Scientist: The target is a putative pterin-4-alpha-carbinolamine dehydratase from a Nitriliruptorales bacterium, possibly just one domain. The site spans strands, nearby loops and a short helical stretch.

The target sequence is MTDELNPDALHKALNELNGWSGTKDGIHKTYRFTDADLARAFVDRVSTLADQMNHHPDVSVDGGTVELLLVTHSAGGVTQKDLDLATRIDTGEAHGDANPDNPAAGRGDA

The starting 77-residue minibinder is SALMLKYFIRYIRLLRRRVKEGEYSKEYIRVAFRILRKAIEDIKRRKPKSKEEKELMKEALKAFKEYEKVVKEKLSQ

Predicted structure:
């Protein structure tokens, strides 16, 4: 079974993800919000996604700053589940809610 | 759950070993440590639901303190 990622697959995935970095033992990203309520709303959305996937990140929240660490603890490393969760988090972030502070996150489109 | 604590402990011990072996940049070490410190603080605040969970929470705290020691040594170099 291939729980472990191919090193080339991890490198390619990190190049395709925006703002994620790390090693085969964990990938991380920092999200900065203008206030703590926005950061809490983001963490709640991440928690919902994590529940749907039955796969949860390690999370640090400090004021408006959220840091996520993705790793599959049972595998002892980053797996496709971690990459899928990272993608869903960033895609959901791009869809925004009814209060659109919309930083330009994608390329080629404003 | 008890199983999640077992995996967390194993992961912390893996990270401790790899930090000690010099496999990570200082930046990665700092970020991972900061995040996992919050995870262990959250674990400390939970009430164990069984005797097994209580023992595993103690083991997780011990494993994290050993990891913290190696992190601090590496970052001071």
């Amino acid at each position: 079974m291939t729980d472990e990622l191919n090193p080339d697959a991890l490198h390619k995935a990190l190049n395709e993800l925006n703002g994620w970095s790390g090693t085969k033992d964990g990938i991380h990203k920092t999200y900065r919000f203008t206030d703590a309520d926005l950061a809490r709303a983001f963490v709640d959305r991440v928690s919902t996604l994590a529940d749907q996937m039955n796969h949860h990140p390690d999370v640090s929240v400090d004021g408006g700053t959220v840091e996520l660490l993705l790793v599959t603890h049972s595998a002892g490393g980053v797996t496709q589940k971690d990459l899928d969760l990272a993608t869903r988090i960033d895609t959901g972030e791009a869809h925004g809610d009814a209060n659109p502070d919309n930083p330009a996150a994608g390329r080629g489109d404003a | 759950s008890a199983l999640m604590l077992k995996y967390f402990i194993r992961y912390i011990r893996l990270l401790r070993r790899r930090v000690k072996e010099g496999e990570y940049s200082k930046e990665y070490i700092r970020v991972a440590f900061r995040i996992l410190r919050k995870a262990i603080e959250d674990i400390k605040r939970r009430k164990p639901k069984s005797k097994e969970e209580k023992e595993l929470m103690k083991e997780a705290l011990k494993a994290f303190k050993e990891y913290e020691k190696v992190v601090k040594e590496k970052l001071s170099q």

Colleague: All structures and binding changes here are computed, not measured. Each round replaces binder residues in the incumbent, the best design so far, and the contact partners we name are the target's.

Scientist: Loop residue Tyr24 rests against Thr23 and Asp25, hydrogen-bonding to the latter. Does phenylalanine in place of Tyr24 improve recognition?

Colleague: No, predicted recognition worsens sharply. The ring keeps both neighbours but loses the hydrogen bond, and the binder's Tyr28 lets go of Thr23. The hydroxyl probably anchors this loop.

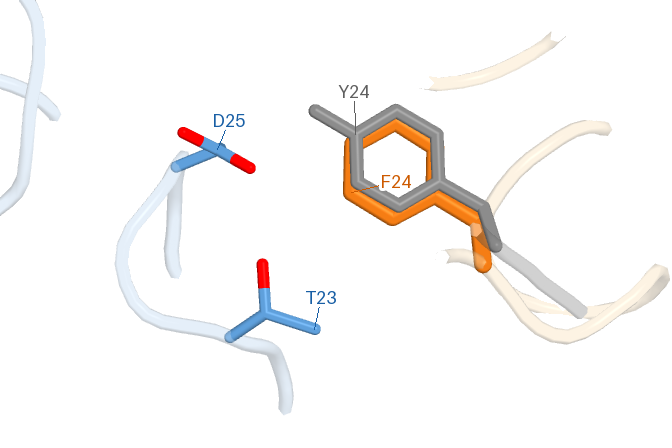
Phenylalanine in place of Tyr24 near Thr23 and Asp25, with the old side chain gray, the new orange and target residues blue. Each close-up shows one of several predicted models, with close polar atoms joined by dashes; the description keeps to bonds found in a majority of the models.

Scientist: On helix 2, Tyr28 touches Gly22, Thr23, Gly26 and His28, hydrogen-bonding to Thr23 and the Gly26 backbone. Lys38 touches Ser60. What do leucine in place of Tyr28 and asparagine in place of Lys38 do to affinity?

Colleague: They lower predicted affinity greatly, and no reliable pose emerges. Leucine cannot make tyrosine's hydrogen bonds, though either replacement could be responsible.

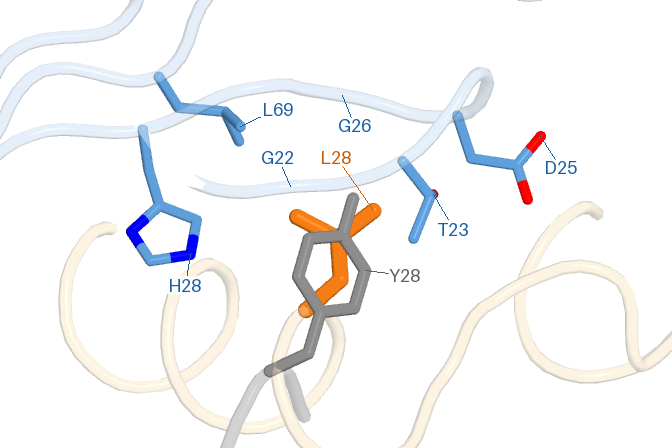
Leucine in place of Tyr28, near Thr23, Gly26 and His28.

Scientist: Arg34, on helix 2, lies against Glu67 in a salt bridge. Is alanine in place of Arg34 favourable?

Colleague: No, it is predicted to be strongly unfavourable. Alanine only grazes Ser60 and Glu67, so the long, positive side chain apparently matters.

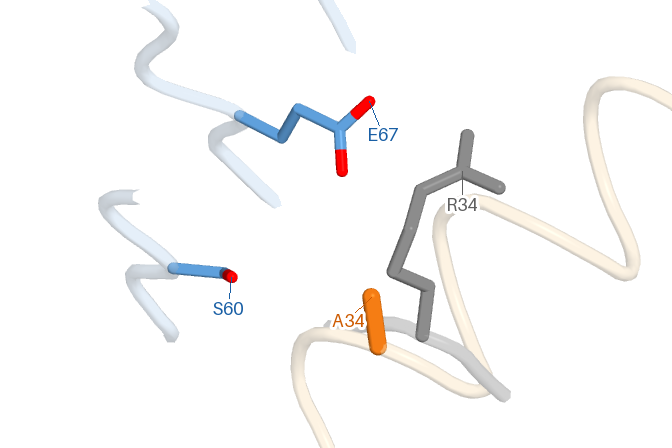
Alanine in place of Arg34, near Ser60 and Glu67.

Scientist: Tyr11, on helix 1, touches Val71 and His73 and hydrogen-bonds to the Asp25 backbone. Is binding preserved, improved or reduced with tryptophan in place of Tyr11?

Colleague: Much reduced, the prediction says. Tryptophan keeps those contacts and reaches Leu69, but the binder's Tyr28, Arg34 and Leu36 each lose something. The larger ring may push helix 2 out of position.

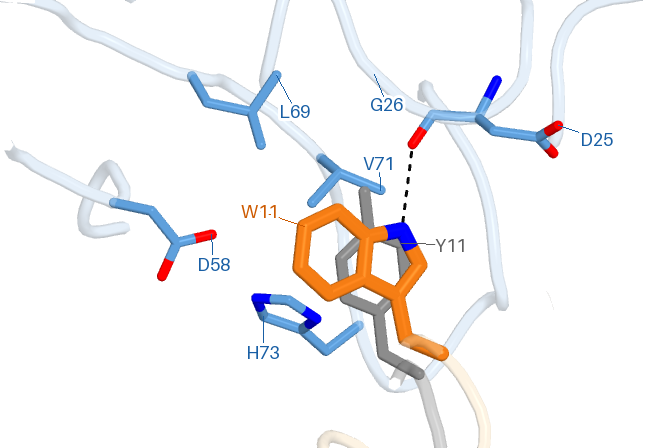
Tryptophan in place of Tyr11, near Asp25, Leu69, Val71 and His73.

Scientist: Arg18, on helix 1, forms a salt bridge with Asp25, close to the like-charged Lys24. Leu36, on helix 2, meets Asp58 and Leu69. With asparagine in place of Arg18 and arginine in place of Leu36, is binding tighter or looser?

Colleague: Far looser, as modelled, with no dependable pose. Putting a charge beside greasy Leu69 may be costly, but the two effects cannot be separated.

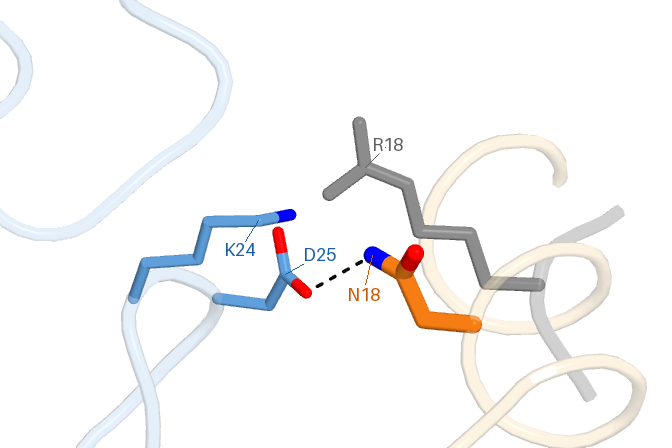
Asparagine in place of Arg18, near Lys24 and Asp25.

Scientist: On helix 1, Phe8 brushes Asp58 and His73, and Leu14 touches Gly76. What do asparagine in place of Phe8 and alanine in place of Leu14 do to the complex's strength?

Colleague: They are expected to weaken it severely, and the pose is uncertain. Such sparse contacts hardly explain that; perhaps these hydrophobic residues also support the binder's fold.

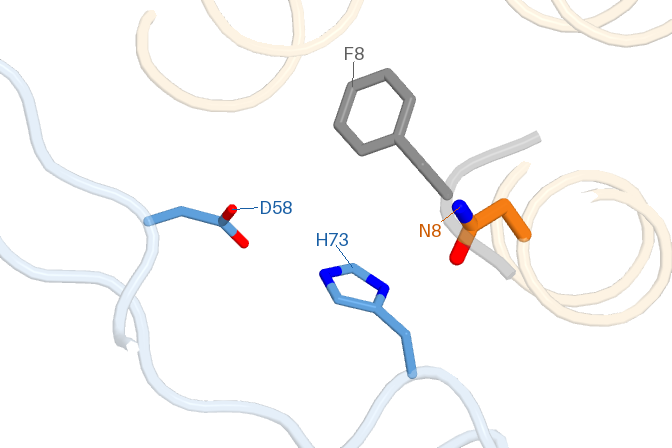
Asparagine in place of Phe8, near Asp58 and His73.

Scientist: Return to Tyr28, bonded to Thr23 and Gly26, and Lys38, against Ser60. Do glutamine in place of Tyr28 and isoleucine in place of Lys38 improve recognition?

Colleague: No, computed recognition is much worse. Isoleucine still meets Ser60, while glutamine merely skims Gly22 and Thr23. That suggests the missing ring is the trouble, without isolating it.

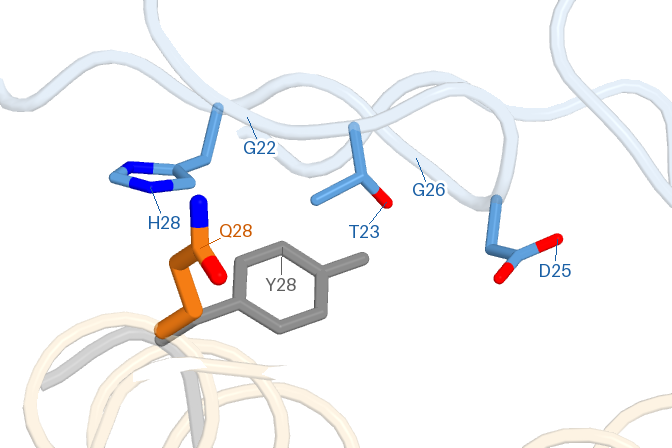
Glutamine in place of Tyr28, near Gly22, Thr23, Gly26 and His28.

Scientist: Tyr11 contacts Asp25, Val71 and His73, and Leu14 contacts Gly76. What do isoleucine in place of Tyr11 and histidine in place of Leu14 do to affinity?

Colleague: Predicted affinity falls steeply, and no convincing pose remains. Isoleucine lacks tyrosine's reach and hydroxyl, though histidine may contribute too.

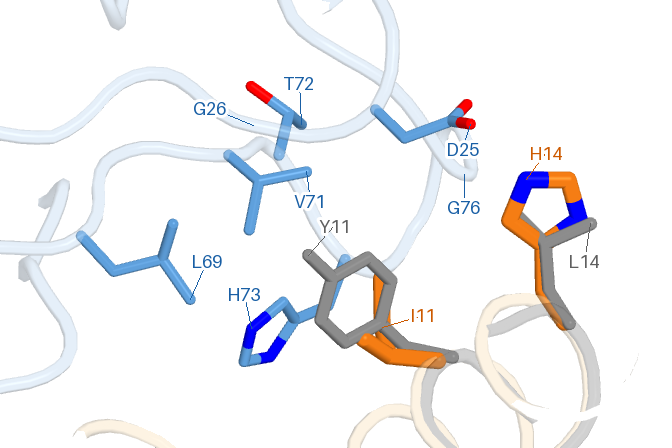
Isoleucine in place of Tyr11 and histidine in place of Leu14, laid onto the earlier pose near Asp25, Val71, His73 and Gly76.

Scientist: Along helix 1 from Tyr11 and its Asp25 bond, Leu15 just grazes Asp25. Are arginine in place of Tyr11 and aspartate in place of Leu15 favourable?

Colleague: No, highly unfavourable by prediction. Arginine touches His73 and forms a salt bridge with Asp58, while aspartate finds no lasting partner. The pose shifts: the binder's Ser25 bonds to Thr23 and Asp25, but its Tyr7 leaves His73 and Ser74, and Arg10 loses the Ser74 backbone. The new bonds apparently cannot repay the dislodged helix.

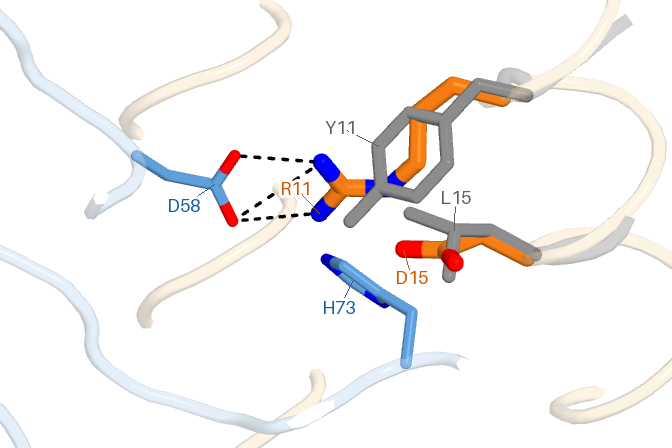
Arginine in place of Tyr11 and aspartate in place of Leu15, near Asp58 and His73, with the old binder laid onto the new pose.

Scientist: Arg18 pairs with Asp25, and Lys38 touches Ser60. Is binding preserved, improved or reduced with proline in place of Arg18 and arginine in place of Lys38?

Colleague: Preserved, in the model, so the incumbent stays. Proline gives up the salt bridge, and the binder's Tyr28 loses its Thr23 bond. Arginine keeps Ser60 and bonds to the Val61 backbone, which may compensate. The salt bridge seems dispensable here.

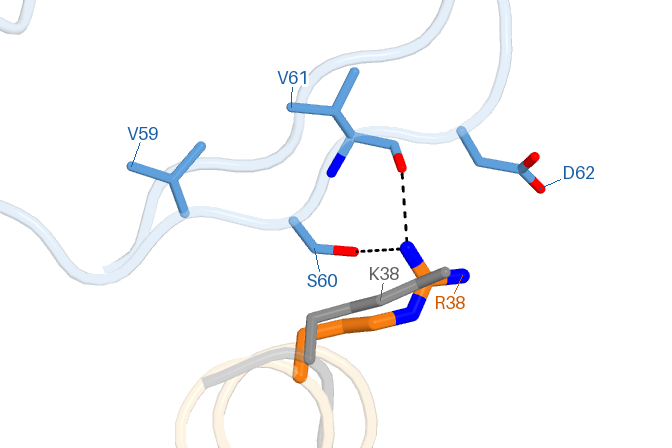
Arginine in place of Lys38, near Ser60 and Val61.

Scientist: Leu14 touches Gly76, while Phe33, on helix 2, has no consistent target contact. With methionine in place of Leu14 and histidine in place of Phe33, is binding tighter or looser?

Colleague: Tighter, by prediction, making this the incumbent. Methionine settles against Asp25 instead of Gly76, and histidine stays off the target. Methionine's flexibility may suit that loop, but neither replacement can take sole credit.

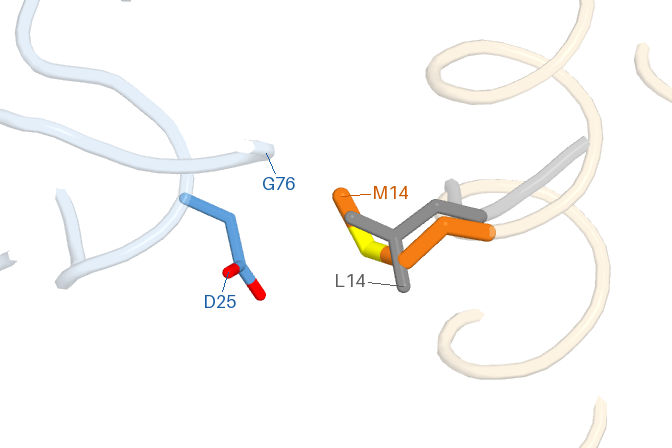
Methionine in place of Leu14, near Asp25 and Gly76.

Scientist: Tyr11 still contacts Asp25, Val71 and His73, and Leu36 touches Leu69. What do isoleucine in place of Tyr11 and glutamate in place of Leu36 do to the complex's strength?

Colleague: They weaken it greatly in the prediction, leaving no trustworthy pose. Tyrosine's hydrogen bond is impossible for isoleucine, and glutamate brings negative charge near Leu69 and Asp58. Either could hurt.

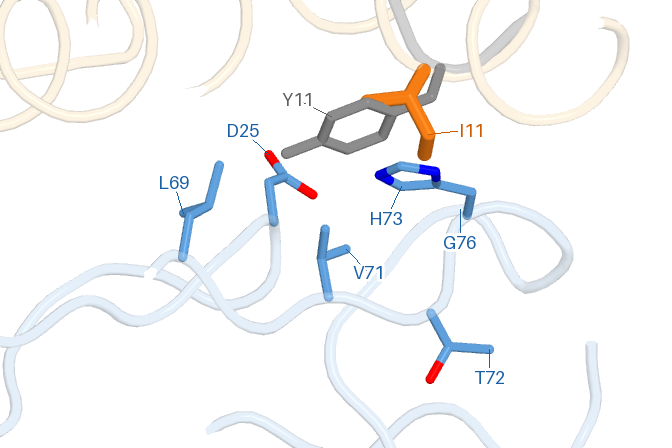
Isoleucine in place of Tyr11, laid onto the earlier pose near Asp25, Val71 and His73.

Scientist: Ala32, on helix 2, makes no regular contact with the target. Does leucine in place of Ala32 improve recognition?

Colleague: Yes, predicted recognition improves, and leucine joins the incumbent. It reaches Leu69, probably covering hydrophobic surface that alanine is too short to meet.

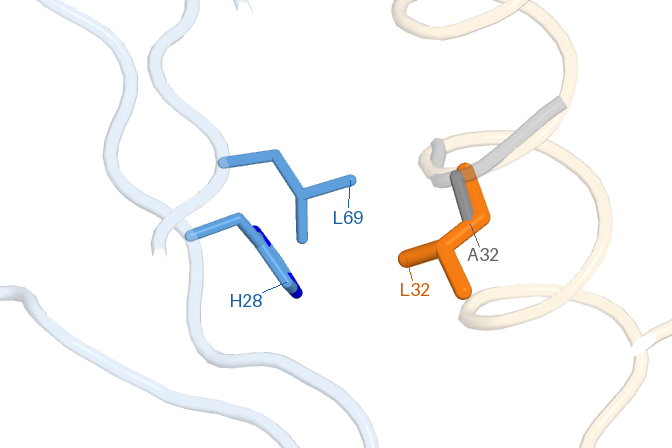
Leucine in place of Ala32, near His28 and Leu69.

Scientist: Lys6, on helix 1, stays clear of the target. Ile35, on helix 2, lies across Asp58, Val59, Ser60, Glu67 and Leu69. What do arginine in place of Lys6 and valine in place of Ile35 do to affinity?

Colleague: Nothing meaningful; computed affinity holds steady, and neither is kept. Arginine also stays clear, and valine retains everything but Glu67. The smaller branched side chain seems sufficient.

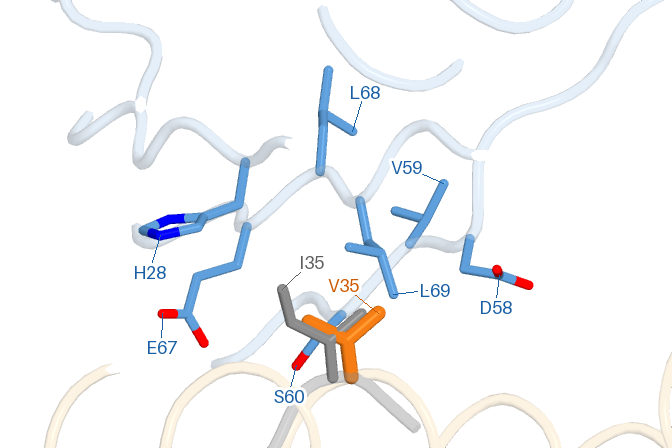
Valine in place of Ile35, near Asp58, Val59, Ser60, Glu67 and Leu69.

Scientist: Arg18 pairs with Asp25, and Ala39, on helix 2, brushes Asp58. Are lysine in place of Arg18 and threonine in place of Ala39 favourable?

Colleague: Yes, they are predicted to be favourable, and both enter the incumbent. Lysine reproduces arginine's contacts, while threonine hydrogen-bonds to Asp58. That bond plausibly explains the gain, though threonine never appears alone.

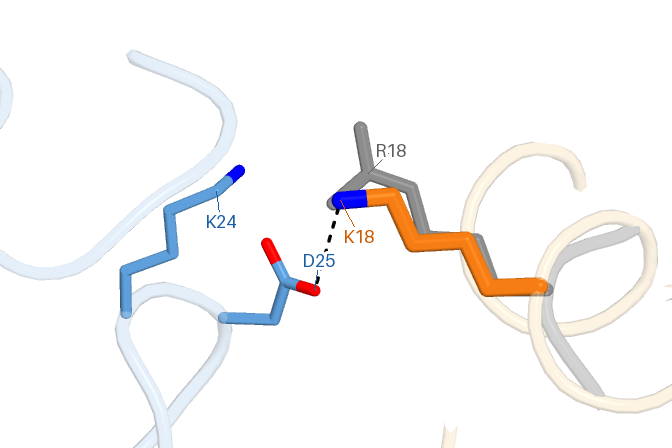
Lysine in place of Arg18, near Lys24 and Asp25.

Scientist: Lys18 now pairs with Asp25, and Tyr28 still bonds to Thr23 and Gly26. Is binding preserved, improved or reduced with asparagine in place of Lys18 and threonine in place of Tyr28?

Colleague: Greatly reduced, as computed, with no credible pose. Since proline is tolerated at 18 in an earlier pairing, losing tyrosine is the likelier cause.

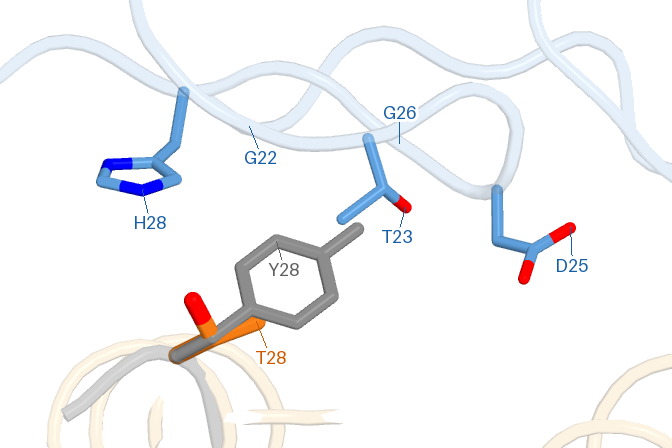
Threonine in place of Tyr28, laid onto the earlier pose near Gly22, Thr23, Gly26 and His28.

Scientist: Which design comes out best?

Colleague: The incumbent carrying Met14, Lys18, Leu32, His33 and Thr39. It is predicted to bind far better than the start, with a confidently modelled interface.

Its sequence is SALMLKYFIRYIRMLRRKVKEGEYSKEYIRVLHRILRKTIEDIKRRKPKSKEEKELMKEALKAFKEYEKVVKEKLSQ

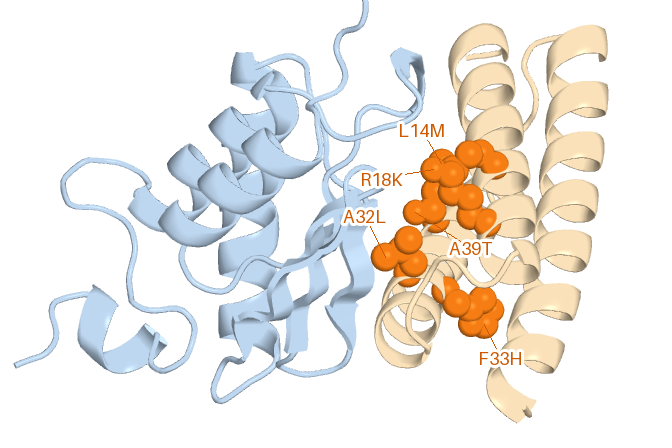
The final complex, with the target pale blue, the binder pale orange and side chains differing from the start as orange spheres.

Scientist: What does this target want from a binder?

Colleague: The predictions favour tyrosines at binder positions 11, 24 and 28, hydrogen-bonding to the target's Thr23, Asp25 and Gly26, and arginine at 34 facing Glu67. They favour hydrophobic side chains at 32, 35 and 36 over Leu69. On evidence from paired replacements, they also favour methionine at 14 and a small hydroxyl side chain at 39 for Asp58, with some latitude at 18 and 38. The binder's Tyr7 and Arg10 hold the His73 and Ser74 end, though neither is varied.

They argue against removing the hydroxyl at 24, enlarging the ring at 11 or cutting 34 back to alanine. Less certainly, they warn against non-aromatic residues at 11 or 28, charge at 36, and stripping hydrophobic bulk from 8 and 14.